# A helical minibinder against a basic face of the ribonuclease P protein

A surface rich in lysine and arginine poses a chemical problem: a binder must accommodate its charges while covering the nonpolar side chains and backbone between them. The target here, the ribonuclease P protein component from Bifidobacteriaceae, presented such a surface. All structures and binding changes came from a computational model that assessed predicted interfaces, and none was measured.

Target sequence: MDRLKGHKDFVAVLKKHQKFSSRDIVLHYSIYRQPEPGSPRKGIKSSPVTGCRDIDIRLGLAVSKSVGNAVMRNTVKRRLRVLAKKYEGYLTDLPSAGTLCIDIVVRAKPSAAYARFDALDSQMEKIYAGLREKSAEYPADKPAA

Starting binder: FNEDLLDMLLTFIDFMINMVDEGGPSEIRSLRGLLREAQRVYRELRREVRRSRDLSSEERRELNQILREKRRDLREIERQIRRLERRAQ

Co-folded model of the target and the binder:
């Protein structure tokens, strides 16, 4: 799972206004296909390099200073990274008809400082399940049918 | 009233704070880009609070207090970026 670092990519996610919210977490997302087929490599498959995976995920984390001091913020940040990694399979295991890119920004609300790990775990699982459904609904490339 | 702008601003600020904490001087150009966008969202949100007819006087006061707090956060982030820039010379 790659990090979402570019300011333009980050802005693009937020401008989509697509999100899941829970008690302690807001997850913003952007689902899109690889850059337009203005790179028509149909005769030359690039699959050998990354052919194991049709879904590319980038993650940014945002933990409010209102959560607490640096120790508390780092703790919440690590917990959210662990959980994002835990549920990554919900997205990468999708039977995708083509390559999807999923850019994700997760923000911890101030209440996350007091949330139990199992509460964050349940919230992240539900959010990733919902994101899986949105990703599965995303229009495929022109399939055989 | 458009709460999407508030969510965007909060997320911009928190993300930049995390980048400053975890990133080094190599993140300066990205942080400057994010700061510029967050400042734009801040100004737009301030205008929305001022012009909204759906807000009670109390709600407007609360949102203005949040705006003042986030303005201070943006100023602090800019200070941290300037410190990183000086180290990268």
């Amino acid at each position: 799972m790659d990090r979402l670092k570019g300011h333009k990519d980050f802005v693009a996610v937020l401008k989509k206004h697509q999100k899941f919210s829970s008690r302690d977490i807001v997850l913003h997302y952007s689902i899109y296909r690889q850059p337009e087929p203005g790179s028509p490599r149909k005769g030359i498959k690039s699959s050998p390099v990354t052919g194991c995976r049709d879904i590319d995920i980038r993650l940014g984390l945002a933990v409010s200073k209102s959560v607490g001091n640096a120790v508390m913020r780092n703790t919440v940040k690590r917990r959210l990274r662990v959980l994002a990694k835990k549920y990554e399979g919900y997205l990468t295991d999708l039977p995708s008809a083509g390559t999807l890119c999923i850019d994700i920004v997760v923000r911890a609300k101030p209440s996350a400082a007091y949330a139990r790990f199992d509460a964050l775990d349940s919230q992240m699982e539900k959010i990733y399940a919902g994101l899986r459904e949105k990703s599965a609904e995303y229009p495929a490339d022109k399939p055989a049918a | 009233f458009n709460e999407d702008l508030l969510d965007m601003l909060l997320t911009f600020i928190d993300f930049m704070i995390n980048m400053v904490d975890e990133g080094g001087p190599s993140e300066i150009r990205s942080l400057r880009g994010l700061l510029r966008e967050a400042q734009r969202v801040y100004r737009e949100l301030r205008r929305e609070v001022r012009r909204s007819r759906d807000l009670s006087s109390e709600e407007r006061r609360e949102l203005n207090q949040i705006l003042r707090e986030k303005r201070r956060d943006l100023r602090e982030i800019e200070r941290q970026i300037r410190r990183l820039e000086r180290r990268a010379q």

The binder, an 89-residue minibinder of three helices, lay against the site mainly through helix 1, with helix 2 alongside. Each step was compared with the working design, the best up to that point. Target residues are identified as such; all others belong to the binder.

## Helix 1 and its helix 2 flank

Step 1 made T11D+D14E in the middle of helix 1. T11 had packed against target F10, L14 and R107 and hydrogen-bonded to target H28 and R107, while D14 lay on target A62, V63 and S64. The predicted grip was greatly loosened, and the pair was dropped. The model could not place the binder reliably, so no new contacts could be read. A carboxylate may have suited the partly nonpolar site of T11 poorly, but either edit could have been responsible.

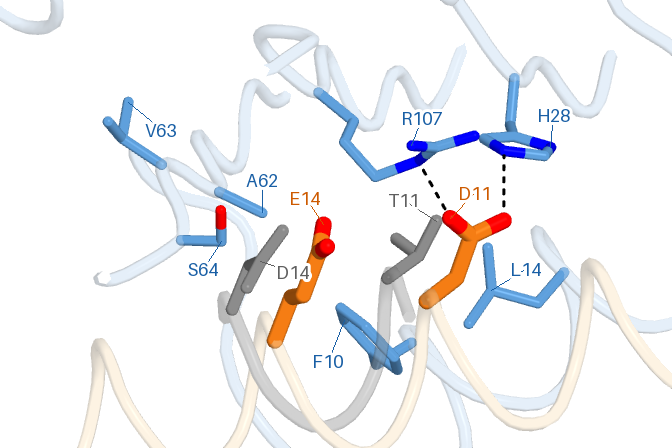
T11D+D14E near target F10, L14, H28, S64 and R107, with old side chains gray, new ones orange and target residues blue. Throughout, dashed lines are the polar contacts of just the one model drawn; the discussion ignores those that don't recur across predictions.

Step 2, F15V+I17D, changed the helix 1 residues that touched target F10 and G60 (F15) and target K65 (I17). In a word, the prediction was better, and this became the working design. V15 packed on target F10 and A62, and D17 on target S64, although D73 lost its salt bridge to target K65. The smaller valine may have seated the helix more comfortably, and aspartate plausibly suited the polar loop.

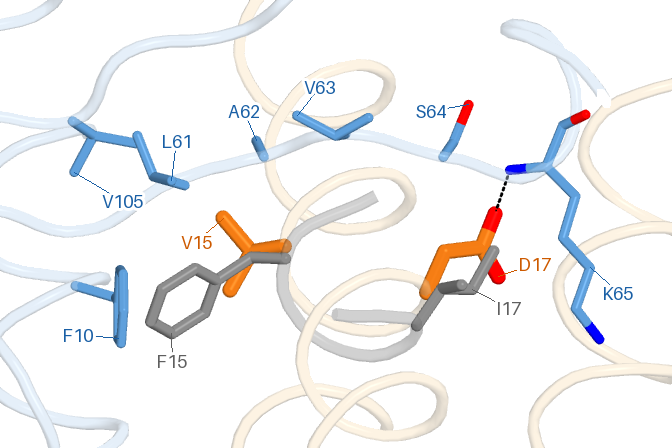
F15V+I17D near target F10, A62, S64 and K65.

Step 3 introduced D21E+S30T. D21 in helix 1 had formed salt bridges with target R73 and K77, and S30 in helix 2 had hydrogen-bonded to the backbone of target K5. For predicted binding this was beneficial, and both edits were kept. E21 paired with target R73, T30 packed on target G6 and H7, and N18 gained a hydrogen bond to the backbone of target V63. Threonine's methyl group or glutamate's longer reach could account for the gain.

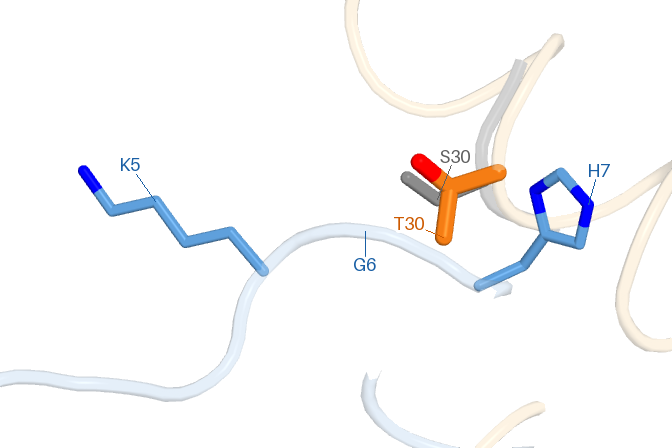
S30T near target K5, G6 and H7.

Step 4 was F12W+E37A. F12 in helix 1 had rested on target V11 and L14, and E37 in helix 2 on target V11. The modelled hold weakened sharply, and the edits were discarded. W12 kept the same partners, A37 had no lasting contact, and M19 reached target F10. The bulky indole may have fitted poorly, or alanine left the patch uncovered, though the contacts hardly explained so large a loss.

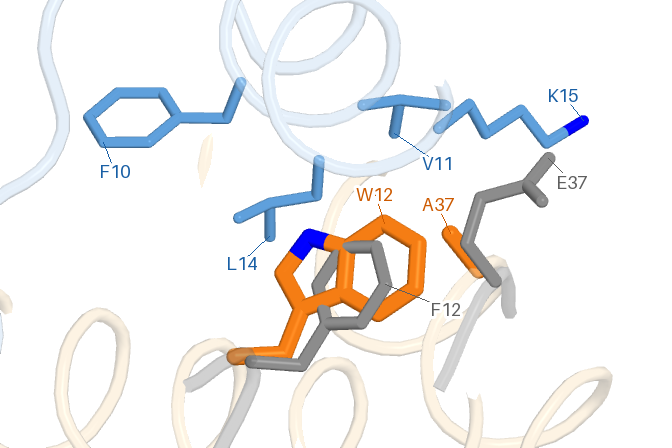
F12W+E37A near target F10, V11, L14 and K15.

Step 5 combined D4S+E37I. Near the start of helix 1, D4 had packed on target H17 and paired with target K19; E37 lay on target V11. The computed result was much worse, and the working design stood. S4 only grazed target H17, while I37 still covered target V11. Losing every polar link from position 4 to the lysine was one possible cause, and the branched shape of isoleucine another.

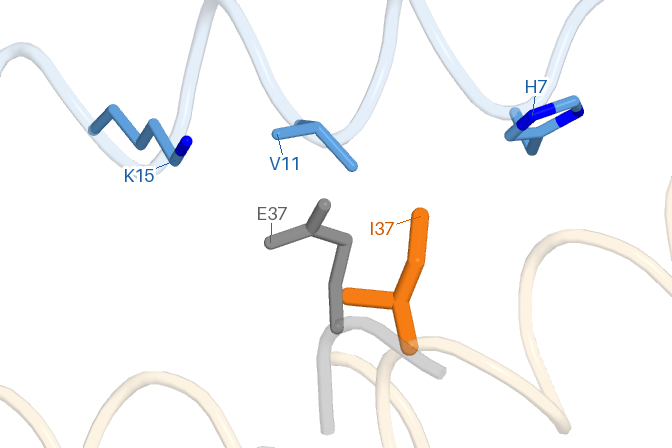
E37I near target H7, V11 and K15.

## The target loop from V63 to K65

Step 6 made D17N+R29K. In the working design, D17 packed against target K65 and formed a salt bridge with it, whereas R29 in helix 2 had no persistent partner. The edits were inconsequential for predicted binding and were not retained. N17 kept the packing without the salt bridge, and K29 brushed target H7. The charge at position 17 therefore appeared dispensable.

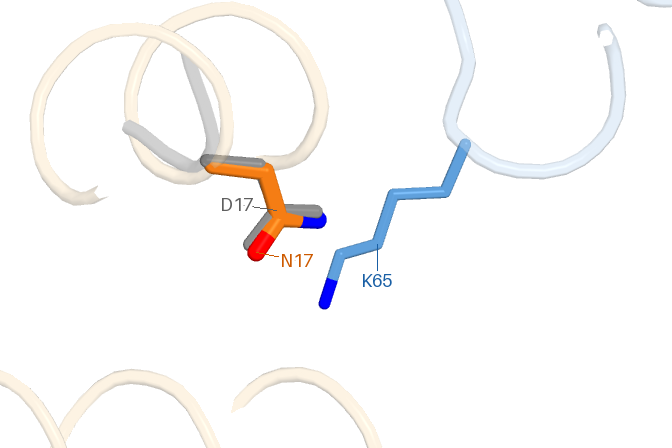
D17N beside target K65.

Step 7 tested D14E+R29K. D14 lay against target V63, S64 and R107, and R29 was clear of the target. The expected grip became far looser, and the pair was rejected. E14 gained a salt bridge to target R107 but left target V63; K29 made no steady contact. Elsewhere, D4, L10 and T11 lost interactions with target K19, R107 and H28, respectively. Since R29K had been tolerated in step 6, the longer glutamate probably disturbed the seating of helix 1.

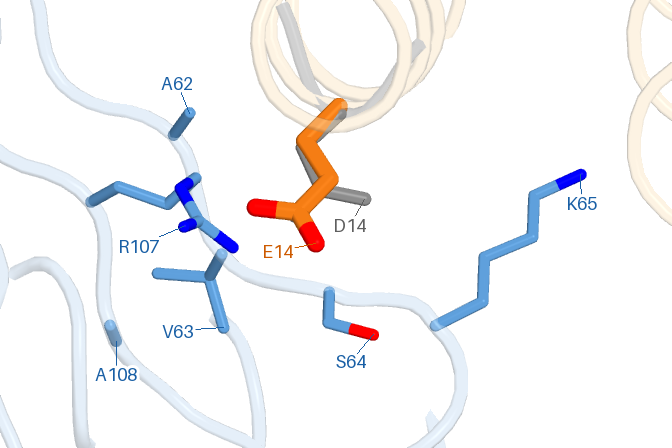
D14E near target V63, S64 and R107.

Step 8, D14E+G33A, paired the same aspartate replacement with an edit to a helix 2 glycine that skimmed target H7. The prediction was again much worse, and neither edit was kept. E14 bridged to target R107 and A33 packed on target H7, but V15 lost target A62 and L34 lost target F10. D14E had now accompanied large losses with different partners, suggesting that its salt bridge did not repay the extra bulk.

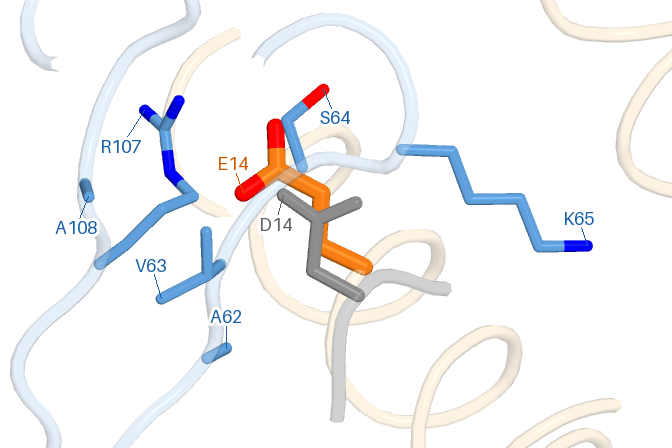
D14E among target A62, V63, S64 and R107.

Step 9 introduced D14G+R40Q. D14 still touched target V63, S64 and R107, while R40 in helix 2 sat near the like charge of target K15. For modelled binding this was highly beneficial, and it became the working design. G14 formed a backbone-to-backbone hydrogen bond with target V63, replacing the bond from N18 to that residue. D17 bonded to the backbone of target K65, and Q40 had no steady contact. Glycine, though usually unfavorable in a helix, probably allowed a closer approach to the loop; relief of charge repulsion may also have contributed.

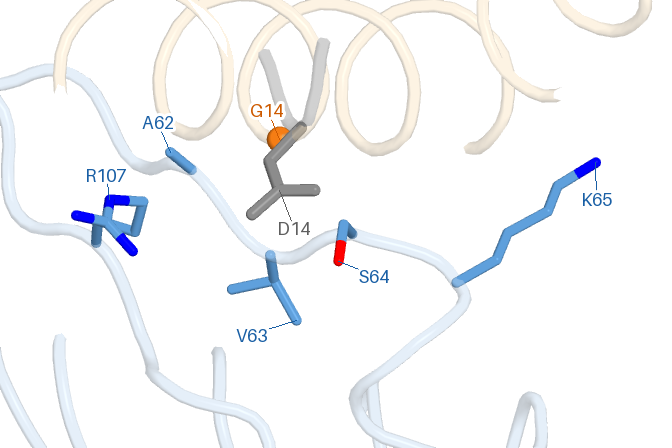
D14G near target A62, V63, S64 and R107.

Step 10 was D17W+L34S. D17 had packed on target S64 and K65 and bonded to the latter's backbone, and L34 in helix 2 had covered target H7 and F10. The predicted grip loosened, so the edits were dropped. W17 retained the packing but not the hydrogen bond, and S34 scarcely reached its former partners. The lost bond, the lost nonpolar cover, or both may have been responsible.

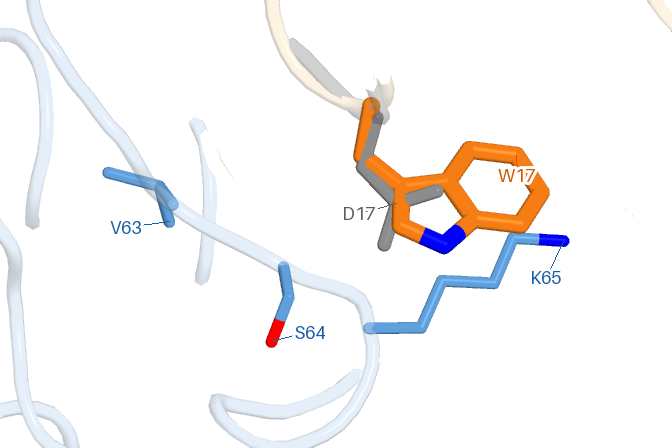
D17W near target V63, S64 and K65.

## The nonpolar patch at target F10, V11 and L14

Step 11 made F12Y+E37D, where F12 had touched target V11 and L14, and E37 target V11. The computed effect was neutral, and the working design was unchanged. Y12 packed as phenylalanine had, while D37 exchanged its packing for a hydrogen bond to target H7. The patch apparently accepted an aromatic ring of similar size.

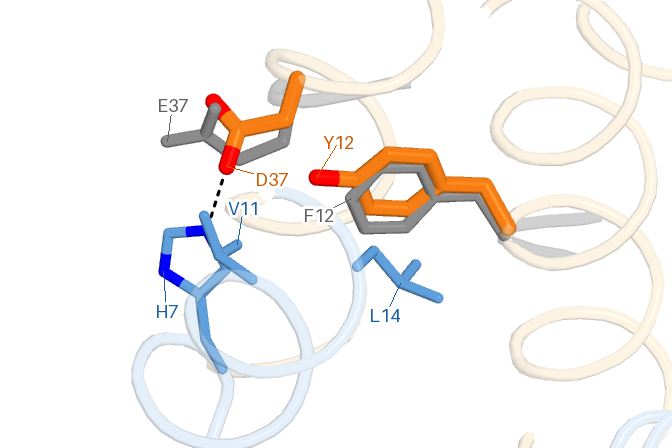
F12Y+E37D near target H7, V11 and L14.

Step 12 combined T11S+M19I in helix 1. T11 had packed on target L14, H28 and R107, hydrogen-bonding to the last two, and M19 lay on target F10. Predicted binding was essentially unaffected, and the pair was set aside. S11 preserved both hydrogen bonds but no longer packed on target R107; I19 still met target F10. The hydroxyl at position 11 seemed to matter more than the methyl.

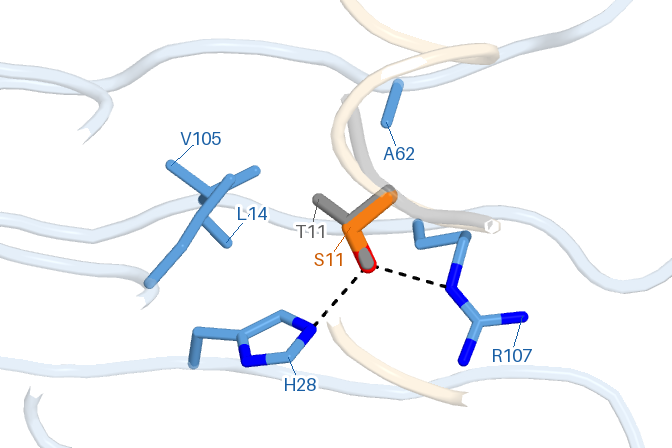
T11S near target L14, H28 and R107.

## The basic rim and its neighbors

Step 13 introduced E22Q+Q80M. E22, late in helix 1, had salt bridges to target K77 and R81, and Q80 in helix 3 grazed target K65. The modelled grip stayed about as it was, and neither edit was adopted. Q22 had no steady partner, and M80 remained marginal. These salt bridges probably contributed little, as is common where water competes for the charges.

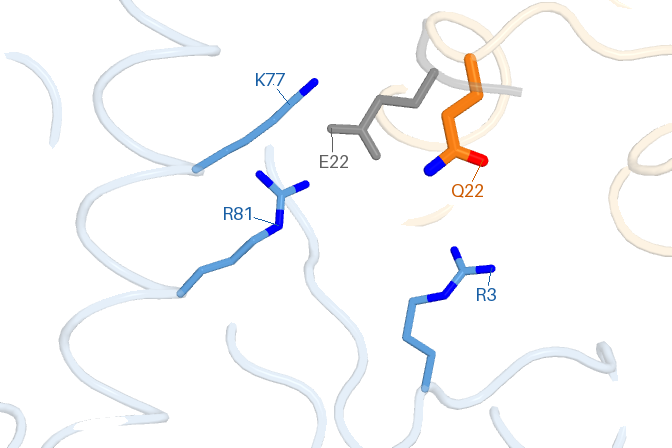
E22Q near target R3, K77 and R81.

Step 14, G14A+E22W, replaced the glycine bonded to target V63 and the glutamate paired with target K77 and R81. The prediction was worse, and the edits were discarded. A14 packed on target A62, S64 and R107 but lacked the backbone bond. W22 lay on target N74 and K77, and E21 lost its bridge to that lysine. Even a methyl group may have held the helix off the loop, although tryptophan could have shared the cost.

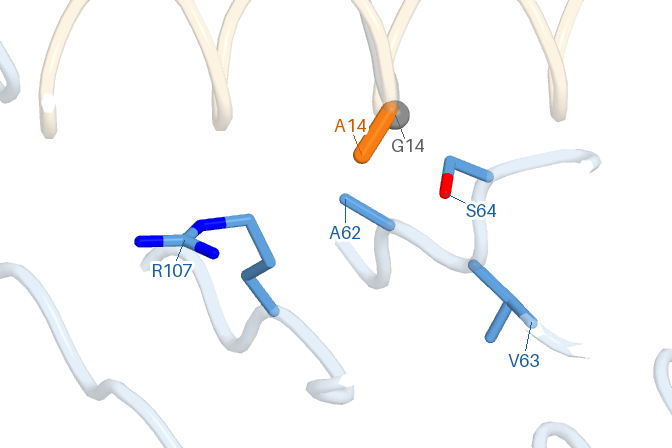
G14A near target A62, V63, S64 and R107.

Step 15 tested D17Q+E76D. D17 lay on target S64 and K65, bonded to the lysine's backbone, while E76 in helix 3 just reached the same lysine. The edits were immaterial to expected binding and were not kept. Q17 reproduced the aspartate's contacts, and D76 gained a salt bridge to target K65, apparently worth little at this edge.

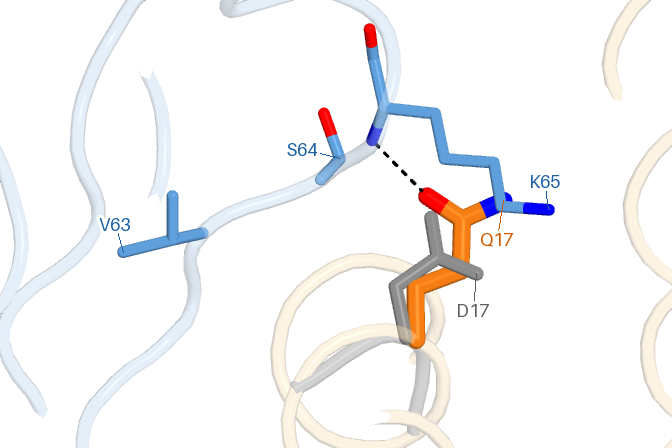
D17Q near target V63, S64 and K65.

Step 16 made D17Q+E37M, replacing the same loop-bound aspartate and the glutamate lying on target V11. The predicted hold hardly changed, and the working design remained. Q17 again kept the backbone bond, and M37 packed on target V11. An unbranched chain, charged or not, seemed adequate at position 37.

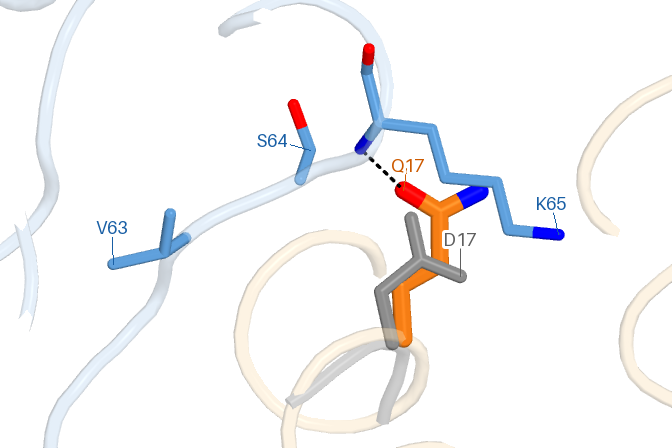
D17Q beside target S64 and K65.

Step 17 was D7E+E76Y. D7 in helix 1 had paired with target K19 and R107, and E76 had brushed target K65. The computed verdict was neutral, so the pair was left out. E7 kept only the salt bridge to target R107 but reached target V26 and hydrogen-bonded to target H28; Y76 packed on target K65. T11 lost packing on target H28 and its bond to target R107, so gains and losses may have cancelled.

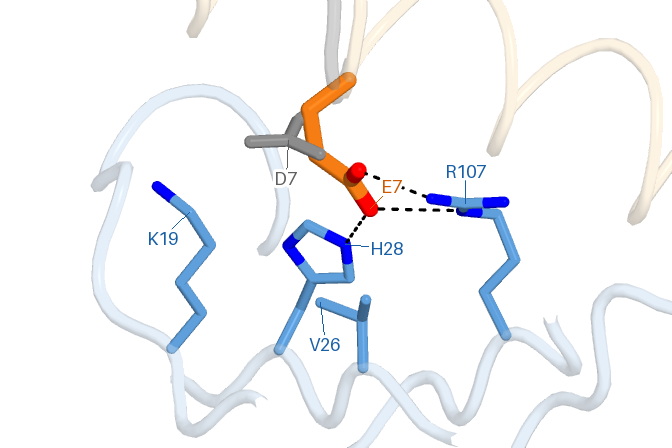
D7E near target K19, V26, H28 and R107.

Step 18 combined F1Y+D17E. The N-terminal F1 had no steady target contact, and D17 sat against target S64 and K65. For predicted binding the change was inconsequential, and it was not carried forward. Y1 remained free, while E17 kept the packing and the backbone bond, suggesting again that position 17 tolerated polar side chains of different lengths.

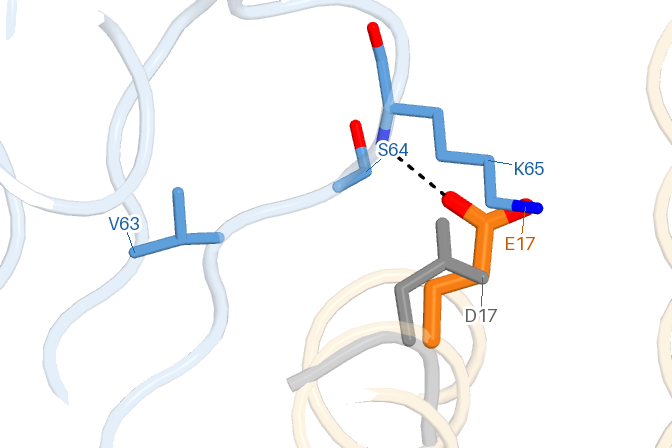
D17E near target V63, S64 and K65.

Step 19 introduced D4N+F12Y. D4 had packed on target H17 and paired with target K19, and F12 had covered target V11 and L14. The modelled grip was much the same, and the edits were not retained. N4 kept its packing and hydrogen-bonded to the lysine, while Y12 held the same partners. A neutral polar link at position 4 thus appeared sufficient.

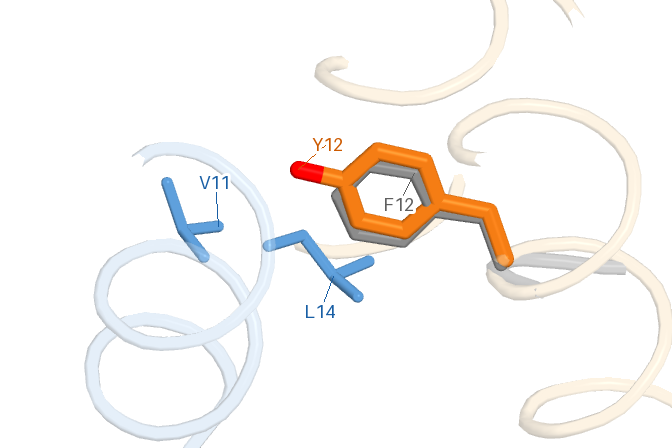
F12Y beside target V11 and L14.

## The interface as a whole

The best design came from step 9 and carried D14G+F15V+I17D+D21E+S30T+R40Q. It was predicted to bind far better than the starting binder, through a confidently modelled interface.

Final binder: FNEDLLDMLLTFIGVMDNMVEEGGPSEIRTLRGLLREAQQVYRELRREVRRSRDLSSEERRELNQILREKRRDLREIERQIRRLERRAQ

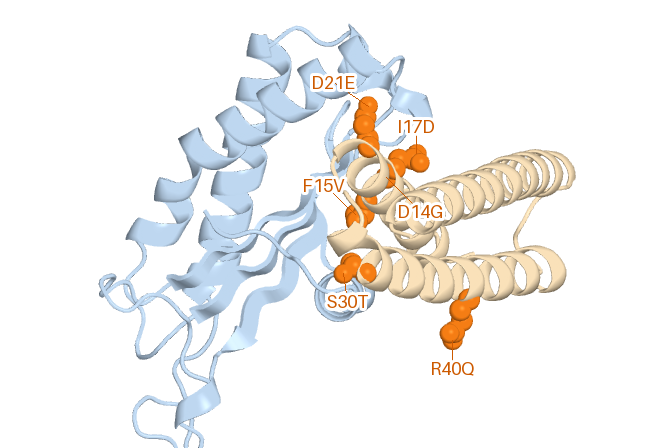
The final complex, with the target pale blue, the binder pale orange and side chains that differ from the start as orange spheres.

The predictions favored a helix 1 seated closely against the target loop. They preferred glycine at position 14, bonded to the backbone of target V63, with a compact valine at 15 and a polar residue at 17. Position 11 suited a small hydroxyl side chain facing target H28 and R107. The nonpolar patch was well served by phenylalanine or tyrosine at 12, methionine or isoleucine at 19 and leucine at 34, with threonine at 30 against target G6 and H7.

Around the rim, the predictions supported aspartate or asparagine at 4, an acid at 7, glutamate at 21 and a neutral residue at 40, while the salt bridges from 22 appeared optional. They argued most consistently against glutamate at 14. Alanine at 14, aspartate at 11, tryptophan at 12, 17 or 22, serine at 4 or 34, and alanine or isoleucine at 37 also appeared in poorer designs, though always alongside another edit. On this basic surface, close fit seemed to count for more than added salt bridges.